Mutating a minibinder against a Rhizobium TniQ family protein

The target was a TniQ family protein from Rhizobium.

Target sequence: MIRDIADRLRGEYEYLFHDSMRDLPDGWTEPLVHLLERMYRLSTVGPSNFMSPGLITWVNLRVEVGSSSASAFAMPIMAPGKWHPTRALECVEALLAFHRSTQETCSVCGSEGHLRMRILGGTNEGVYCEEHAGGVA

Starting binder sequence: MKFLKENMDKVEEQVEEFLKEYDSEEAKELLKELRELKEEVKNGKATSKQVERFLEIAAKILKVFGEVMYN

The predicted pose of the binder on its target:
């Protein structure tokens, strides 16, 4: 991820952003932005709702980068009174959507892609569009 | 795999705590499924399908918790 973009996202999503997100390939920045926006909306339930105040912050949103996808993990606290089940389900749906989006998004440029080997350097399995699968070593 | 394993351990712990207070056969079955998935991924990188499987198990567990705890 480009450093200036990561620093901006850290400022915009202070308690949601984690340094593991900096390891994302540049092309997966937009999938991450969508995830952060969804999680931010899920975290804005008012103080009167014990289930939702700070839902995202207490689940410690984290990202792992793989060659065929990226995965996001956020673990809601399941003890009674810690979170609302509907919000927790929406959180898990956001994590699934992020994971699936990276499977279909070129990791280099962010255009539509799919899992393939780069033509050069046969150990470089990844998610690429036609341009980046064929034209990059 | 660090965060996947951490999250699987956390979900397992939370289901175990839930089962101390609530007698739920569905939660017991989901705990078993989770433990099987943990065994499958312990020796290597998780596949994309295994990550999806974990998130699906987690969603089902959260649904059970909501049905029991909040009617």
């Amino acid at each position: 991820m480009i450093r200036d973009i990561a620093d901006r996202l850290r400022g915009e999503y202070e308690y949601l952003f984690h340094d593991s997100m900096r390891d994302l390939p540049d092309g997966w920045t937009e999938p991450l932005v969508h995830l952060l926006e969804r999680m931010y909306r899920l975290s804005t339930v008012g103080p009167s709702n014990f289930m939702s105040p700070g839902l995202i912050t207490w689940v410690n949103l984290r990202v792992e980068v793989g060659s065929s996808s990226a995965s996001a993990f956020a673990m809601p606290i399941m003890a009674p009174g810690k979170w609302h089940p509907t919000r927790a389900l929406e959180c898990v749906e956001a994590l699934l959507a992020f994971h699936r989006s990276t499977q279909e998004t070129c990791s280099v440029c962010g255009s539509e892609g799919h899992l393939r080997m780069r033509i050069l350097g046969g150990t470089n399995e990844g998610v690429y569009c036609e341009e980046h699968a064929g034209g990059v070593a | 795999m660090k965060f996947l394993k951490e999250n699987m351990d956390k979900v397992e712990e939370q289901v175990e705590e839930f089962l101390k207070e609530y007698d739920s056969e569905e939660a017991k079955e989901l705990l078993k499924e989770l433990r099987e998935l943990k065994e499958e991924v312990k020796n290597g990188k998780a596949t994309s399908k295994q990550v999806e499987r974990f998130l699906e198990i987690a969603a089902k567990i959260l649904k059970v918790f909501g049905e029991v705890m909040y009617n």

All structures described here, and all gains, losses and ties, were computed rather than measured.

Step 1. With Met1 to Lys, Val11 to Trp and Glu52 to Ser, predicted binding strength was higher than for the starting design. Trp11, in the binder's first helix, kept valine's contacts with target Met75 and Met78 and added Pro76. Ser52, in the third helix, gave up a salt bridge to target Arg100, and Lys1 lost a backbone hydrogen bond to target Glu64. The broad indole ring may have outweighed these losses, but no single mutation could be credited. This variant became the reference, the best design so far and the base for further mutations.

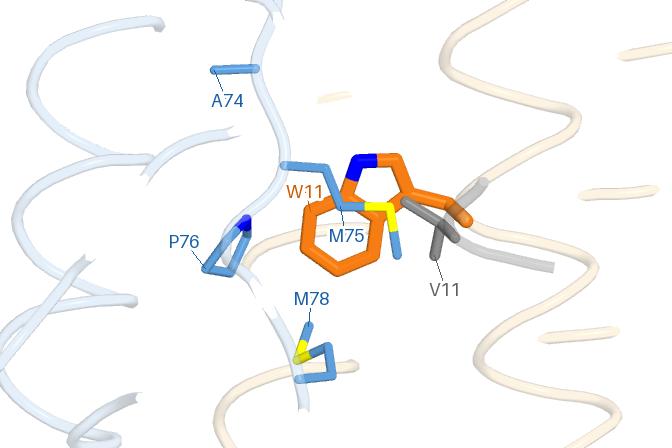
Val11 to Trp near target Met75, Pro76 and Met78, with the old side chain gray, the new one orange and target residues blue. Throughout, dashed lines are the polar contacts of just the one model drawn; some don't hold up in repeat predictions, and the text doesn't count them.

Step 2. For Phe3 to Tyr, the computed result was a gain in binding over the reference. Like phenylalanine, tyrosine lay against target Ser20, Arg62, Val63, Glu64 and Phe73 and made a backbone hydrogen bond to Glu64. Its hydroxyl may suit these partly polar surroundings, though the unchanged contacts did not explain the gain. The mutation was kept.

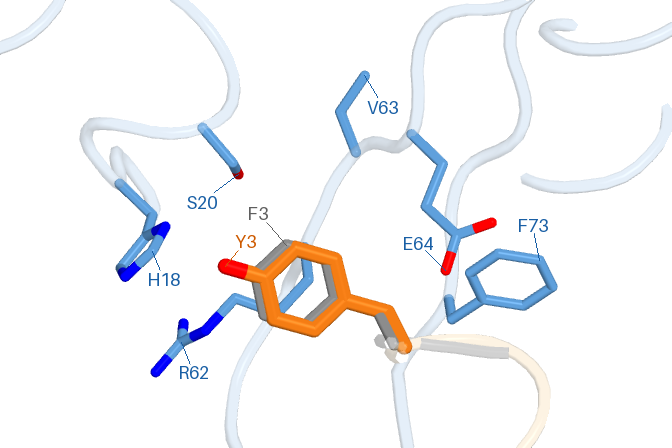
Phe3 to Tyr among target Ser20, Arg62, Glu64 and Phe73.

Step 3. Given Leu62 to Tyr, the binder was expected to bind worse. Leu62, in the third helix, sat against target Trp83, Ala88, Leu89 and Val92. Tyrosine traded Trp83 for Met78 and hydrogen-bonded to the target's Pro76 backbone, but binder Trp11 lost its packing against Pro76 and Met78, and binder Gln14 against Met78. The larger ring probably crowded its neighbours, and leucine stayed.

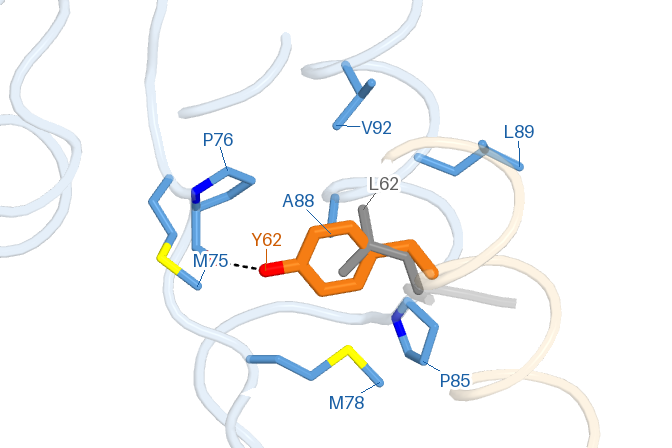
Leu62 to Tyr with target Pro76, Met78, Ala88, Leu89 and Val92.

Step 4. The binder bearing Lys10 to Val was predicted to stick far worse than the reference. Lysine had only grazed target Asn60 and Met75, whereas valine settled against Met75. Elsewhere, binder Phe65 lost target Met78, and binder Ser48 exchanged a hydrogen bond to target Ser68 for one to His99. These shifts hardly explained so large a drop; valine's poor fit in helices or the lost charge may have mattered. Lysine was retained.

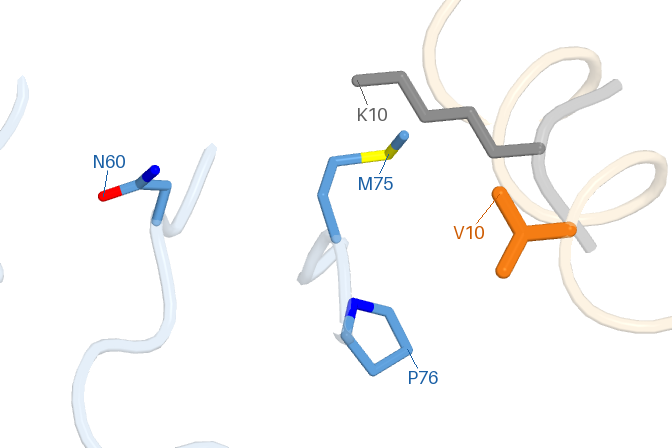
Lys10 to Val beside target Asn60, Met75 and Pro76.

Step 5. The Gln14 to Ile variant looked like a worse binder than the reference in the model, and was dropped. Glutamine, in the first helix, had rested on target Met75 and Met78, while isoleucine met Pro76 instead. Binder Trp11 also lost Met78, though it gained target Trp58. The branched side chain seemingly left Met78 less well covered.

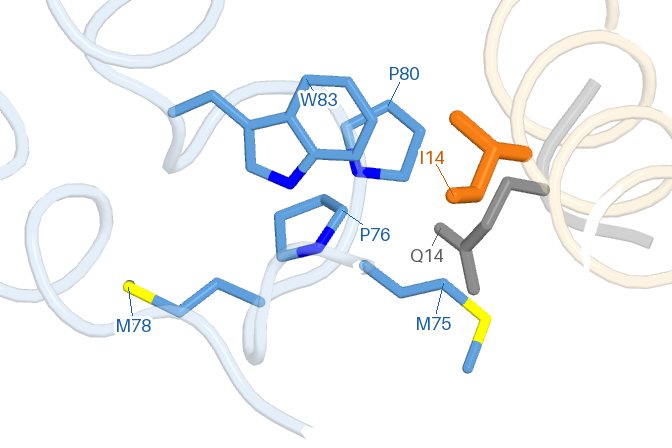
Gln14 to Ile near target Met75, Pro76 and Met78.

Step 6. Leu62 to Phe rendered the binder far less potent in predicted binding. The ring kept target Trp83, Ala88 and Val92 but lost Leu89. Despite some new contacts elsewhere, binder Trp11 again came off target Met78, and binder Lys2 lost a backbone hydrogen bond to target Glu64. As with tyrosine, an aromatic ring appeared too bulky here, and the reference stood.

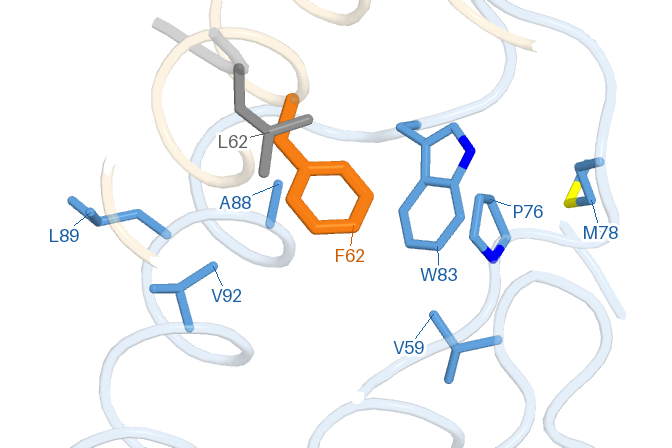
Leu62 to Phe among target Trp83, Ala88, Leu89 and Val92.

Step 7. Modelled binding strength for Ser52 to His was lower than for the reference. Serine had only brushed target Leu96 and His99, and histidine leaned on Leu96. One turn away, however, binder Ser48 lost hydrogen bonds to target Ser68 and Ser69 and swapped its backbone bond to His99 for a side-chain one. That disturbance plausibly cost more than the packing returned, so serine remained.

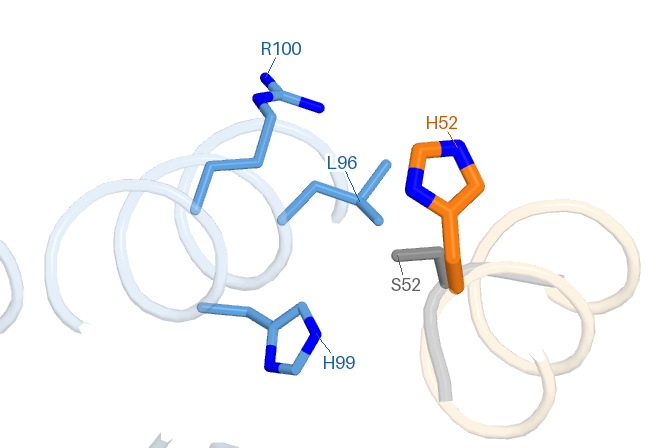
Ser52 to His near target Leu96, His99 and Arg100.

Step 8. For Tyr3 to Asn, the prediction was a large loss of binding relative to the reference. Of the broad target patch that tyrosine had covered, asparagine touched only Glu64, and the backbone hydrogen bonds from binder positions 2 and 3 to that residue disappeared. A large ring seemed necessary to hold this end of the binder in place. Tyrosine stayed.

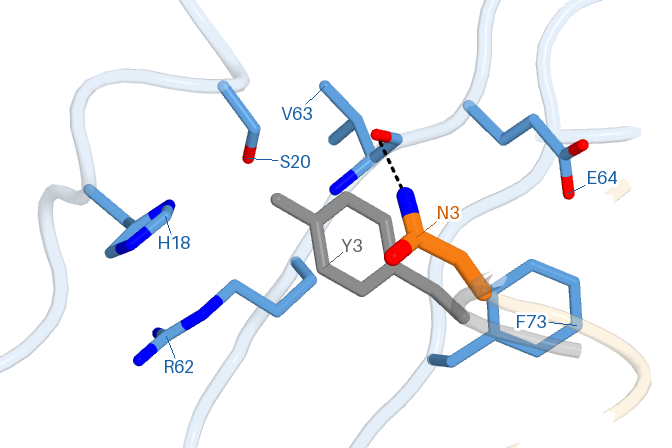
Tyr3 to Asn with target Ser20, Arg62, Glu64 and Phe73.

Step 9. Given Leu4 to Ile, Leu55 to Val and Tyr70 to Ile, the binder was expected to bind far worse. In the reference, Leu4 contacted target Glu64 and Phe73, Leu55 lay on Leu95 and Leu96, and Tyr70 touched Pro85 and hydrogen-bonded to the Trp83 backbone. The variant could not be placed reliably on the target. All three new side chains branch next to the backbone, which tends to weaken helices, but their effects could not be separated. None was kept.

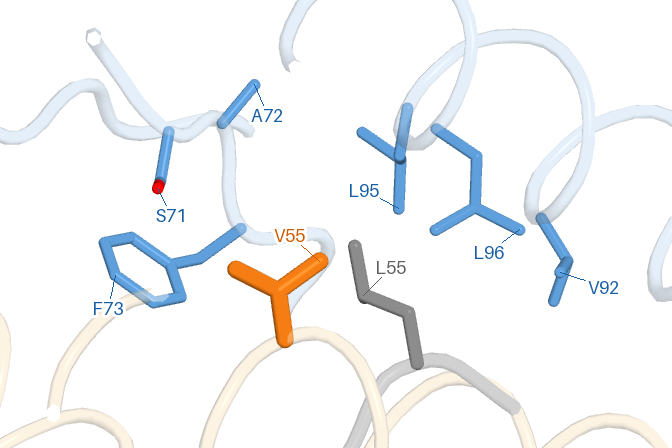
Leu55 to Val near target Phe73, Leu95 and Leu96.

Step 10. The binder bearing Ala59 to Leu was computed to stick better than the reference. Alanine, in the third helix, scarcely reached target Leu89 and Val92, while leucine packed against both and against Glu93. The longer nonpolar side chain probably filled spare room along this target helix. The variant became the new reference.

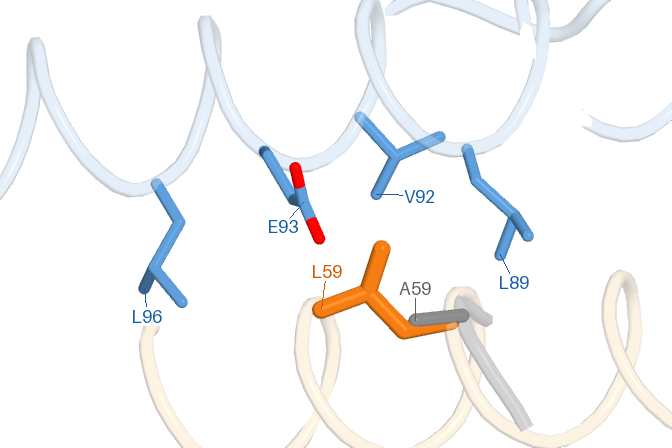
Ala59 to Leu beside target Leu89, Val92 and Glu93.

Step 11. The Leu4 to Phe variant looked neither better nor worse than the reference in predicted binding. Both residues touched target Phe73 and made a backbone hydrogen bond to Glu64. Binder Lys1 and Trp11 gained hydrogen bonds, but binder Tyr3 lost its contact with Phe73, so the changes may have cancelled. Leucine was retained.

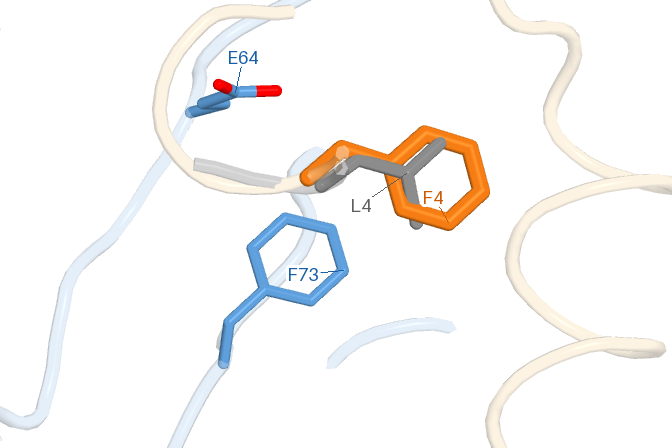
Leu4 to Phe with target Glu64 and Phe73.

Step 12. Together, Glu56 to Phe, Leu59 to Val and Tyr70 to Glu made predicted binding far weaker. No trustworthy arrangement of the complex emerged. The mutations removed the charge that had paired with target Arg100, shortened the side chain facing Leu89 and Val92, and put an acid in place of the ring on target Trp83 and Pro85. Any of these could have hurt, and all were discarded.

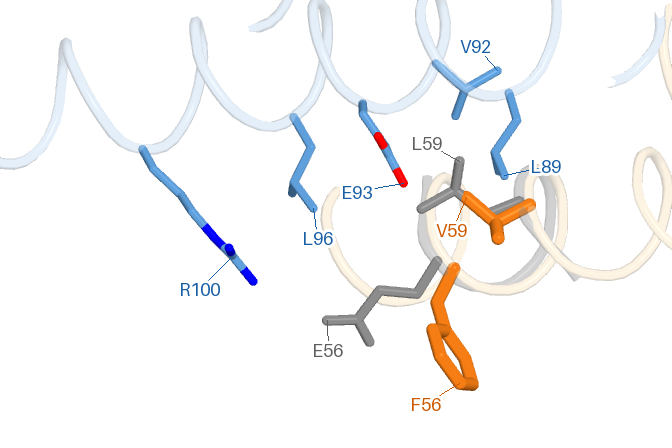
Leu59 to Val and Glu56 to Phe near target Leu89, Val92 and Arg100.

Step 13. Computed binding strength for Ala58 to Lys was far lower than for the reference. Lysine pressed on target Val92, which alanine had only skimmed, but binder Val51 lost target Phe73 and binder Leu55 lost target Leu95. A long, charged side chain on this nonpolar surface may have displaced the third helix. Alanine stayed.

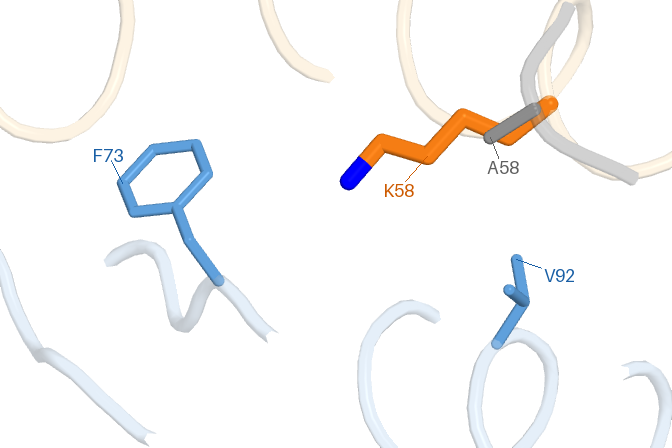
Ala58 to Lys with target Phe73 and Val92.

Step 14. For Lys10 to Glu, the modelled result was a loss of binding relative to the reference. Glutamate kept the contact with target Met75 and formed a salt bridge with Arg62, while binder Asn7 and Trp11 gained hydrogen bonds to the target's Ala74 backbone. These added contacts left the loss unexplained, and lysine remained.

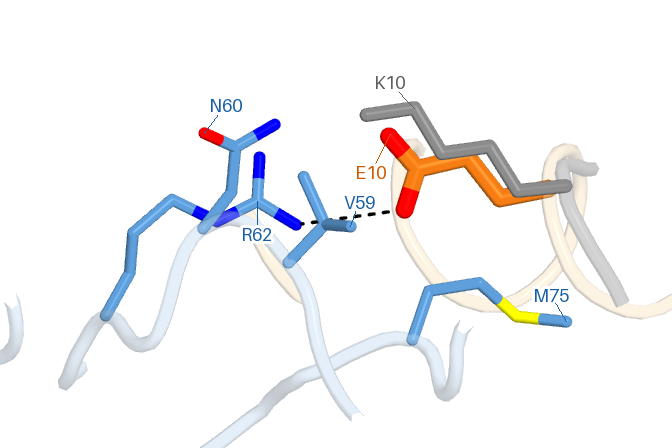
Lys10 to Glu near target Asn60, Arg62 and Met75.

Step 15. With Leu4 to Tyr, Asn7 to Thr and Val51 to Ala, the binder was expected to bind much worse. Positions 4 and 7 kept their contacts, but Ala51 held only target Phe73, losing Ser71 and His99. Binder Tyr3 also lost Phe73, and binder Ser48 its hydrogen bond to target Ser68. Shrinking Val51 was a plausible cause, though it was never tested alone. The reference was unchanged.

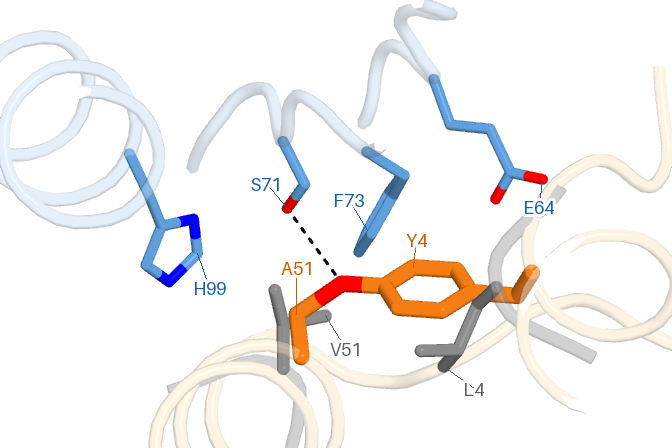
Val51 to Ala and Leu4 to Tyr with target Glu64, Ser71, Phe73 and His99.

Step 16. The binder bearing Leu62 to Val was predicted to hold the target better than the reference. Valine kept target Met78, Ala88 and Leu89 while giving up Trp83 and Val92. Meanwhile, binder Trp11 gained a hydrogen bond to the target backbone at Ala74, and binder Gln14 at Pro76 and Met78. Where aromatic rings had seemed to crowd the first helix, a smaller residue may have let it settle against this target loop. The mutation was kept.

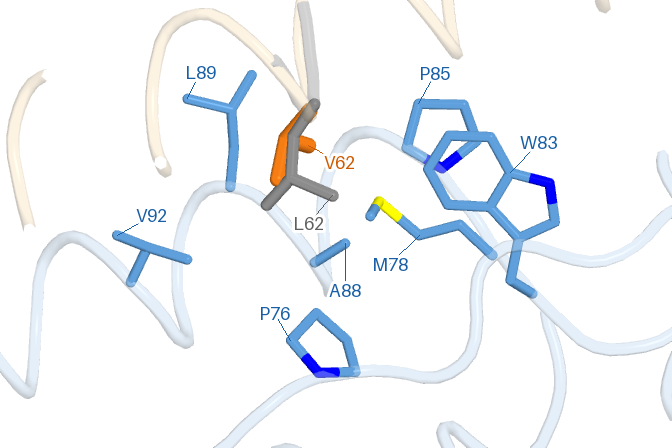
Leu62 to Val among target Met78, Trp83, Ala88 and Leu89.

The best design overall came from step 16 and was predicted to bind far better than the start. It carried Met1 to Lys, Phe3 to Tyr, Val11 to Trp, Glu52 to Ser, Ala59 to Leu and Leu62 to Val.

Final binder sequence: KKYLKENMDKWEEQVEEFLKEYDSEEAKELLKELRELKEEVKNGKATSKQVSRFLEIALKIVKVFGEVMYN

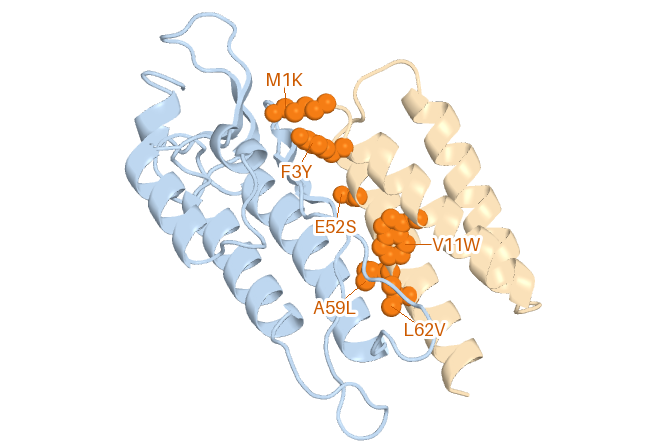
The final complex, with the target pale blue, the binder pale orange and side chains that differ from the start as orange spheres.

In the binder's first helix, the predictions favored an aromatic ring at position 3, preferably tyrosine, over the target strand from Arg62 to Glu64. Leucine or phenylalanine served at position 4. Binder Lys10, Trp11 and Gln14 covered the target loop from Ala74 to Met78, although tryptophan was never tested alone.

In the third helix, they favored nonpolar side chains sized to the space: alanine at 58, leucine at 59 and valine at 62, facing the target helix from Ala88 to Glu93. Binder Val51, Leu55 and Tyr70 added packing, and Glu56 paired with target Arg100, but these were mutated only in groups. Serine at 52 appeared to suit the hydrogen bonds of binder Ser48.

The predictions argued against rings at 62, lysine at 58, histidine at 52, asparagine at 3, isoleucine at 14, and valine or glutamate at 10. Several of these mutations gained a contact of their own while other binder residues lost theirs.